Designing a minibinder against a UspA domain-containing protein

A phenylalanine stands out on the target, a UspA domain-containing protein, in a hydrophobic patch beside the edge of a β-strand. The starting binder, 70 residues long, pairs its first strand with that edge and sets a helix on either side. All structures here are computed, and every effect on binding is judged from the modelled interface rather than measured.

Target sequence: MAQRYRGMVRILLALDDELAQARAQTNAIADIVAVTDTAEVHVLHVFGDNPEGASVHQIEAVREASDRLTELGVEVNLLEGSGNPGDGILRYAEEYDVDQICVGGRKRSPTGKALFGSVTQDVILGTHRPVLVCGSAADGG

Starting binder: PRLTIIIIYDPDEDKGLTEEELEEIFRENLREVEESLGDVRVIFVPDSEPGRRIVAKFLAGIIEARRRRR

Folding the sequences together gives this model.
């Protein structure tokens, strides 16, 4: 029998608009929520400059993640920000007192080059909350 | 630990490297973080169904432990 976490788990799921990365992150989150009694997932997208009429609901990666998690019975809240993604992630994590932050942006590095984008590194350096870092299965090489 | 970082990696992505070599590369990229923060736990898990289930159970335990301390 799988062991279940019996409290509510609050997760900040930070997505860009890259579908492959978002799917990898959502797979990991889906497995976490499968072993919890109750989960609340805040799906965050931080727009760059000037998102003319854009809404987080229009990001395909966000819609796909939201639909999948909702089908699993998870409470999903969509959040948007603008400007520096690392700052937005850290601010929302504090505001909602999340239990875990999930970020993507892992880069291929077969020879010891950087494995994280600057956003992921900023988040790691700025939080004490558990950080899950994952990338797409299609990033490989 | 003050911070737990869990890295899910794709073992097929870096063909020609062993898991140990990949882990060393990840640890080198995190060395500045570990030196700056101290007491950092880094965990590497392959992106597979068994690996993801291990991550889920591990995170649930960490979250429960953090809530008891807050």
């Amino acid at each position: 029998m799988a062991q279940r976490y019996r409290g509510m788990v609050r997760i900040l799921l930070a997505l860009d608009d890259e579908l492959a990365q978002a799917r990898a992150q959502t797979n990991a989150i889906a497995d976490i929520v499968a072993v919890t009694d109750t989960a609340e997932v805040h799906v965050l997208h931080v727009f760059g400059d000037n998102p003319e009429g854009a809404s987080v609901h229009q990001i395909e990666a966000v819609r796909e993640a939201s639909d999948r998690l909702t089908e699993l019975g998870v409470e999903v809240n969509l959040l948007e920000g603008s400007g520096n993604p690392g700052d937005g992630i850290l601010r929302y994590a504090e505001e909602y007192d999340v239990d875990q932050i999930c970020v993507g942006g892992r880069k291929r590095s077969p020879t010891g080059k950087a494995l994280f984008g600057s956003v992921t590194q900023d988040v790691i350096l700025g939080t004490h909350r558990p950080v899950l870092v994952c990338g797409s299965a299609a990033d490989g090489g | 630990p003050r911070l737990t970082i869990i890295i899910i990696y794709d073992p097929d992505e870096d063909k020609g490297l062993t898991e140990e070599e990949l882990e060393e590369i990840f640890r080198e990229n995190l060395r500045e973080v570990e030196e700056s923060l101290g007491d950092v736990r880094v965990i590497f898990v392959p992106d597979s169904e068994p690996g993801r289930r291990i991550v889920a159970k591990f995170l649930a335990g960490i979250i429960e432990a953090r809530r008891r301390r807050r």

Each design is made from, and compared with, the parent sequence, meaning the best binder so far.

Design 1. I5R puts arginine in the binder's first strand, where Ile5 rests against target Ile124. Predicted binding is far weaker. No reliable complex emerges, probably because a charge is costly to bury against this nonpolar surface.

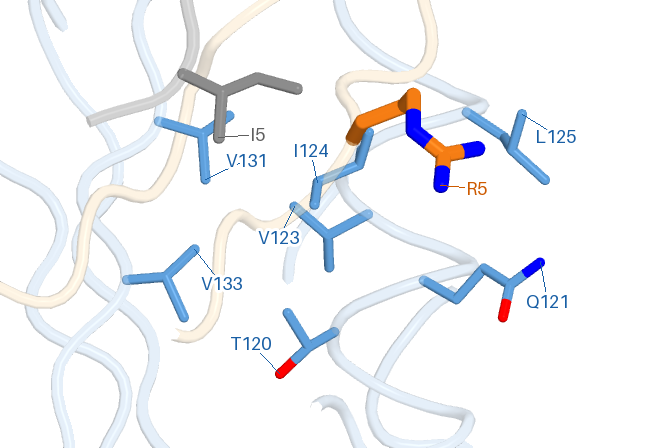
I5R overlaid on the parent's pose near target Ile124 and Val131, with the old side chain gray, the new one orange and target residues blue. Here and below, any dashes link polar atoms that lie close in one sampled model; the description keeps to bonds found in a majority of the models.

Design 2. L59R replaces a leucine in the binder's second helix that touches target Ile32 and Gln100. The design ranks much lower. The binder cannot be placed with confidence, suggesting that this helix face has no room for a long, charged side chain.

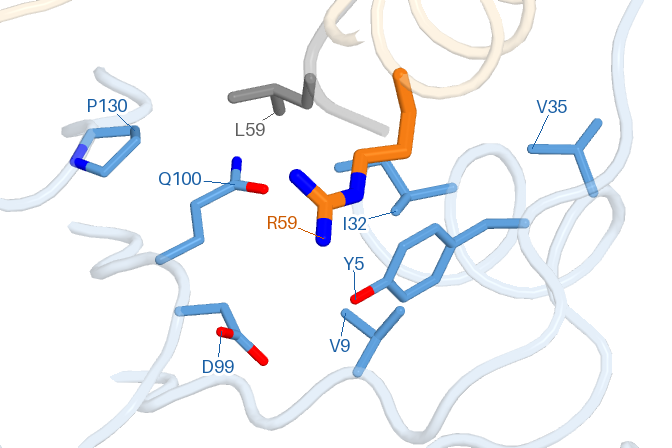
L59R among target Ile32, Gln100 and Pro130.

Design 3. F26Q changes the binder's first helix, where Phe26 lies against target Arg106. The modelled interface deteriorates. Gln26 finds no lasting partner, the pose shifts, and binder Glu13 loses its salt bridge to target Arg106. The ring may help hold that arginine in position.

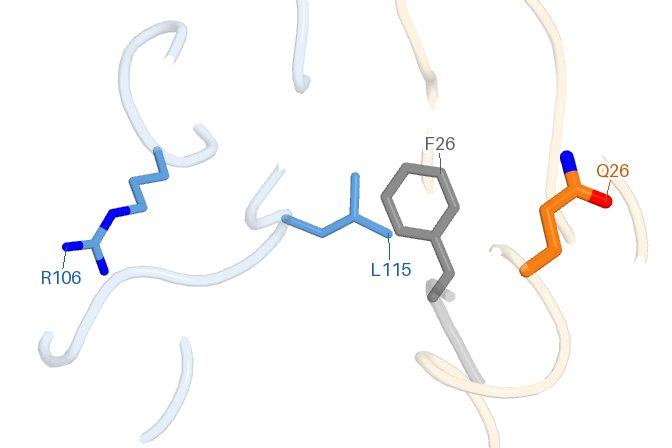
F26Q beside target Arg106 and Leu115.

Design 4. R66V replaces a second-helix arginine that hydrogen-bonds to the backbone of target His128, touches Pro130 and sits near the similarly charged Arg129. This binder is predicted to bind more weakly. Val66 keeps only the proline contact, so losing a polar side chain may cost more than relieving the repulsion gains.

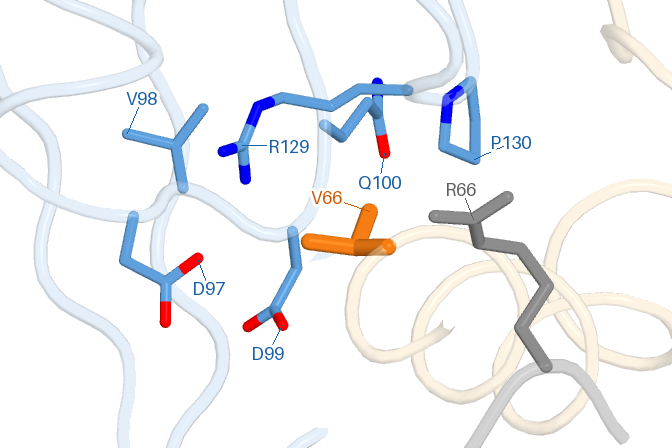
R66V near target Arg129 and Pro130, with the parent overlaid on the new pose.

Design 5. L30E introduces an acid in the first helix, where binder Leu30 meets target Phe116. It ranks lower. Glu30 makes no steady contact, and binder Phe26 and Val33 lose their packing on target Arg106 and Ile124. New contacts form at target Arg108 to Pro110, but apparently cannot replace the hydrophobic ones.

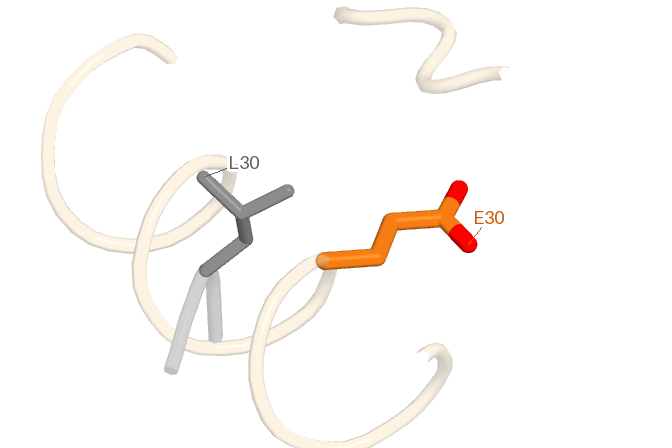
L30E with the parent overlaid on the new pose and no target residue near enough to draw.

Design 6. L30R puts the opposite charge in place of the same leucine, next to target Phe116. The change is predicted to be severely damaging. No dependable pose results, and the failure of both charges suggests that this position needs a nonpolar side chain.

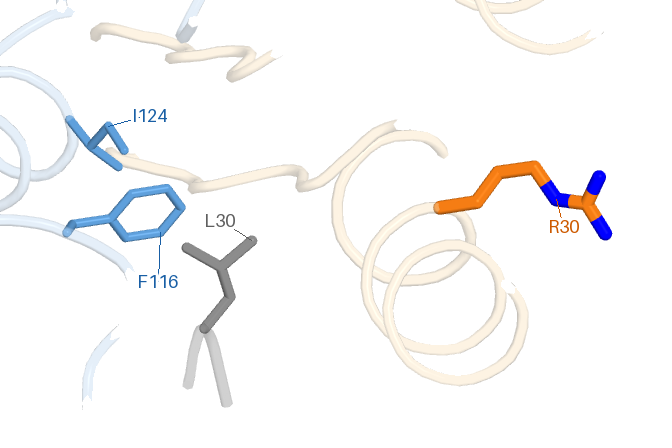
L30R overlaid on the parent's pose beside target Phe116 and Ile124.

Design 7. L3Y changes a first-strand leucine that contacts target Ile124, Thr127 and His128. Predicted binding is stronger, and this becomes the parent sequence. Tyr3 leaves the isoleucine but keeps the other two contacts and adds a hydrogen bond to target His128. Binder Arg2 also reaches that histidine, and binder Leu37 meets target Leu125. Tyrosine probably suits this partly polar spot because it can both pack and hydrogen-bond.

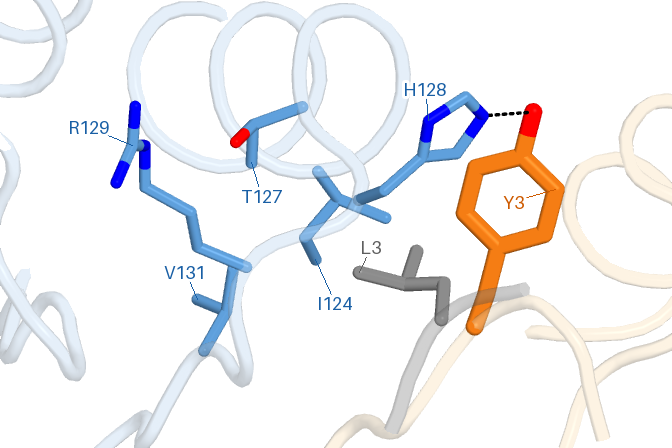
L3Y beside target Ile124, Thr127 and His128.

Design 8. I6V shortens a first-strand residue whose backbone pairs with target Val131 and Val133 while its side chain touches Leu132. The design ranks higher, so the change is carried forward with L3Y. Val6 preserves all three contacts. Elsewhere, binder Asn29 gains a hydrogen bond to the backbone of target Phe116, binder Val33 regains target Ile124, and binder Leu59 trades target Ile32 for Leu132. The smaller side chain may let both helices settle differently.

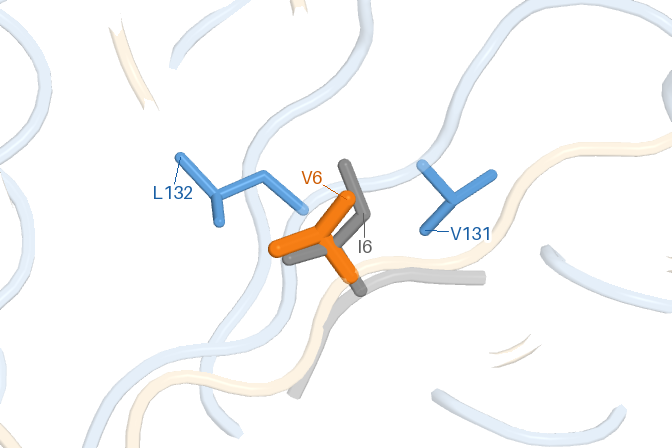
I6V against target Val131 and Leu132.

Design 9. Y3K exchanges the tyrosine that packs against and hydrogen-bonds to target His128 for lysine. The modelled interface deteriorates sharply. Lys3 bonds instead to the backbone of target Ile124 and Thr127, and binder Ile7 loses contact with target Phe116. Packing against the histidine, which leucine and tyrosine both provide, seems to matter more than extra hydrogen bonds.

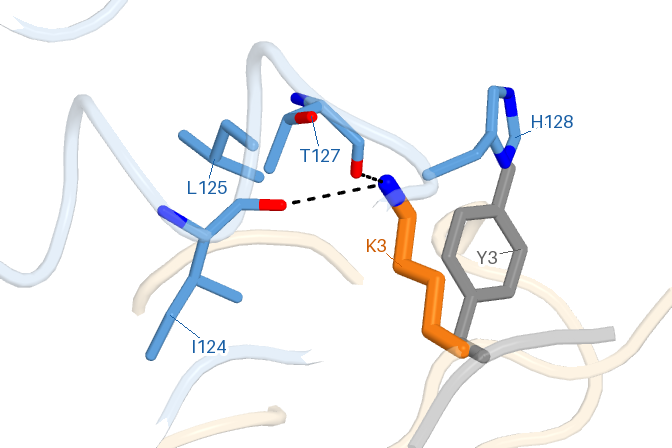
Y3K near target Ile124, Thr127 and His128.

Design 10. A60V enlarges a second-helix alanine that only grazes target Tyr5 and Val35. The binder is predicted to bind more tightly, and A60V joins L3Y and I6V in the parent sequence. Val60 sits against target Tyr5, its added methyl groups probably filling a small gap.

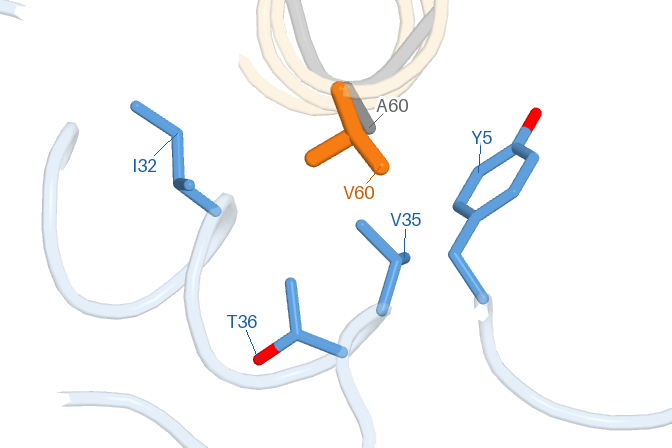
A60V facing target Tyr5 and Val35.

Design 11. I5L swaps the binder isoleucine resting on target Ile124 for its isomer. The design ranks far lower. Leu5 touches both Ile124 and Val131 of the target, but binder Ile7 loses target Val133 and binder Asn29 loses target Phe116. Since arginine also fares badly, the position appears to need isoleucine's strand-favoring β-branched shape as well as its hydrophobicity.

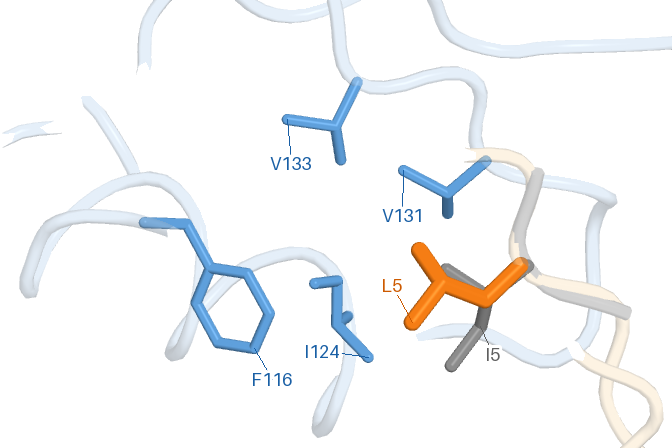
I5L among target Phe116, Ile124, Val131 and Val133.

Design 12. N29Y replaces a first-helix asparagine that touches target Leu115 and Phe116 and hydrogen-bonds to the latter's backbone. Predicted binding is much weaker. Tyr29 still contacts the phenylalanine and bonds to target Gln121, but the backbone bond disappears, as do the links from binder Glu13 to target Arg106 and Arg108. The short amide probably fits where a bulky ring cannot.

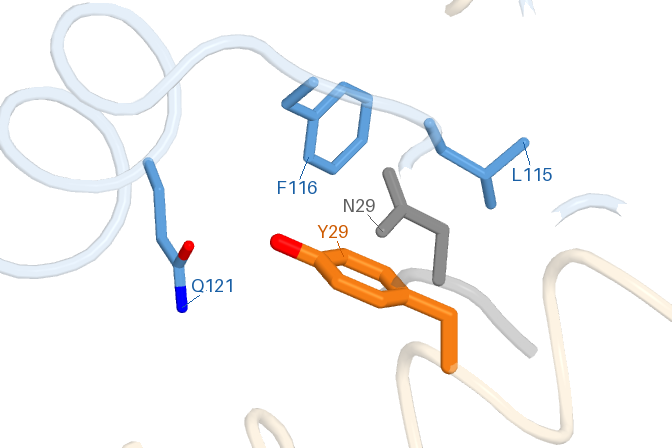
N29Y beside target Leu115, Phe116 and Gln121.

Design 13. R66F returns to binder Arg66, which in the current parent sequence only brushes target His128. The change is predicted to be damaging. Phe66 does pack against that histidine, so the contacts do not explain the result. Taken with R66V, it may mean that this end of the helix prefers a polar residue.

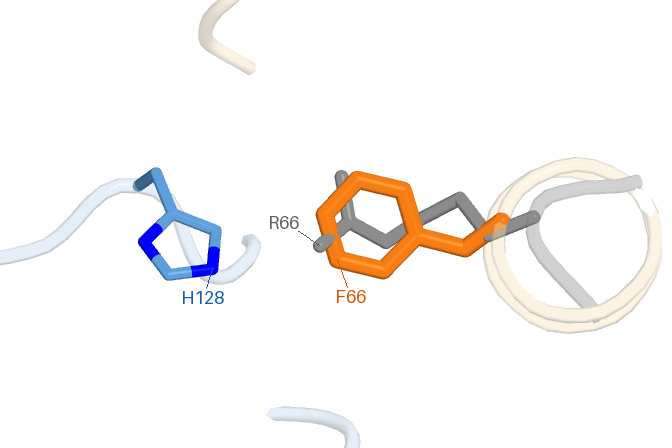
R66F next to target His128.

Design 14. I8V trims a first-strand isoleucine that lies against target Leu132 and Cys134 and pairs with the backbone of Val133. This design ranks lower. Val8 retains the pairing and adds a backbone bond to target Gly135, but loses both side-chain contacts. The extra carbon of isoleucine seems necessary to reach them.

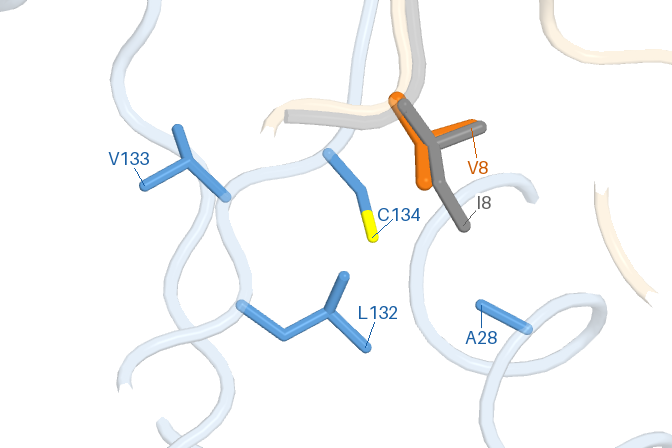
I8V along target Leu132, Val133 and Cys134.

Design 15. E32R reverses the charge of a first-helix residue with no consistent target contact. The binder is predicted to bind far more weakly. Arg32 has no steady partner either, yet binder Ile7, Glu13 and Asn29 each lose an interaction. Local contacts offer no explanation, though altered electrostatics or helix stability could contribute.

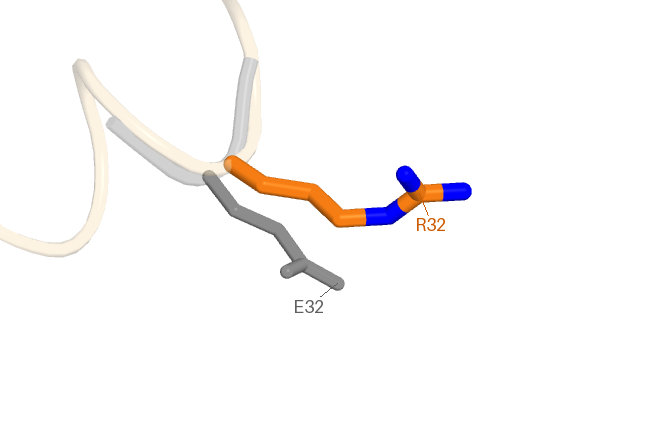
E32R, with no target residue close enough to show.

Design 16. V33I adds a carbon to a first-helix valine nestled against target Gln121, Ile124 and Leu125. The modelled interface deteriorates greatly. Ile33 touches target Phe116 and Ile124 but leaves the other two, and binder Asn29 loses its bond to the target backbone. The extra bulk probably nudges the helix out of a snug fit.

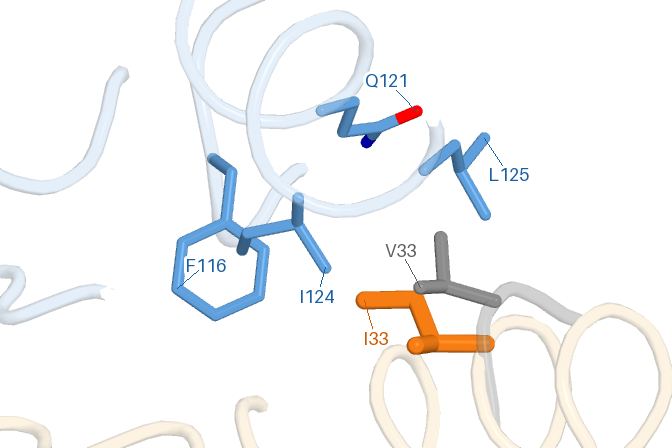
V33I among target Phe116, Gln121, Ile124 and Leu125.

The best binder overall is design 10, carrying L3Y, I6V and A60V. It ranks far higher than the starting binder, and its interface is predicted with confidence.

Final sequence: PRYTIVIIYDPDEDKGLTEEELEEIFRENLREVEESLGDVRVIFVPDSEPGRRIVAKFLVGIIEARRRRR

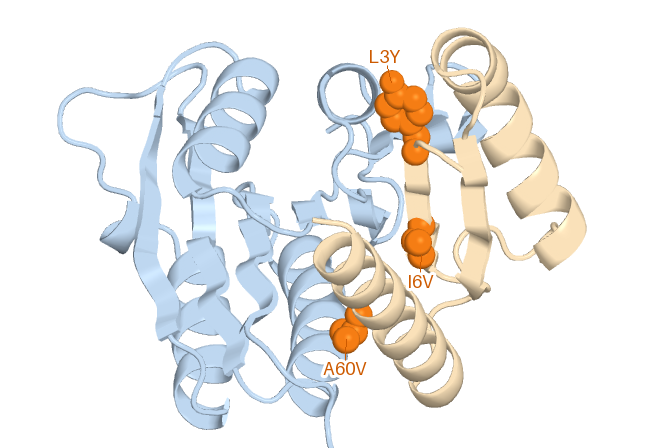
The final complex, with the target pale blue, the binder pale orange and the side chains from L3Y, I6V and A60V as orange spheres.

The predictions favor a binder that extends the target's sheet, with binder positions 4, 6 and 8 hydrogen-bonded to the backbone of target Val131 and Val133. Side-chain shape matters along this strand: isoleucine is preferred at 5 and 8, but valine at 6. At position 3, the favored tyrosine offers target His128 both packing and a hydrogen bond.

On the first helix, the models favor hydrophobic Phe26 and Leu30 against target Phe116, a short amide at 29 to reach that residue's backbone, and a compact valine at 33 against target Ile124 and Leu125. On the second, they favor leucine at 59, valine at 60 against target Tyr5, and arginine over valine or phenylalanine at 66. Salt bridges from binder Glu13, Asp14, Arg52 and Arg67 to target Arg106, Arg108, Asp31 and Asp99, respectively, border this core, though none is tested directly.

The predictions argue against the charged residues tried at binder positions 3, 5, 30 and 59, the loss of the ring at 26, extra bulk at 29 or 33, and charge reversal at 32. A new local contact is no guarantee of stronger predicted binding, particularly when it comes at the expense of the fit around target Phe116.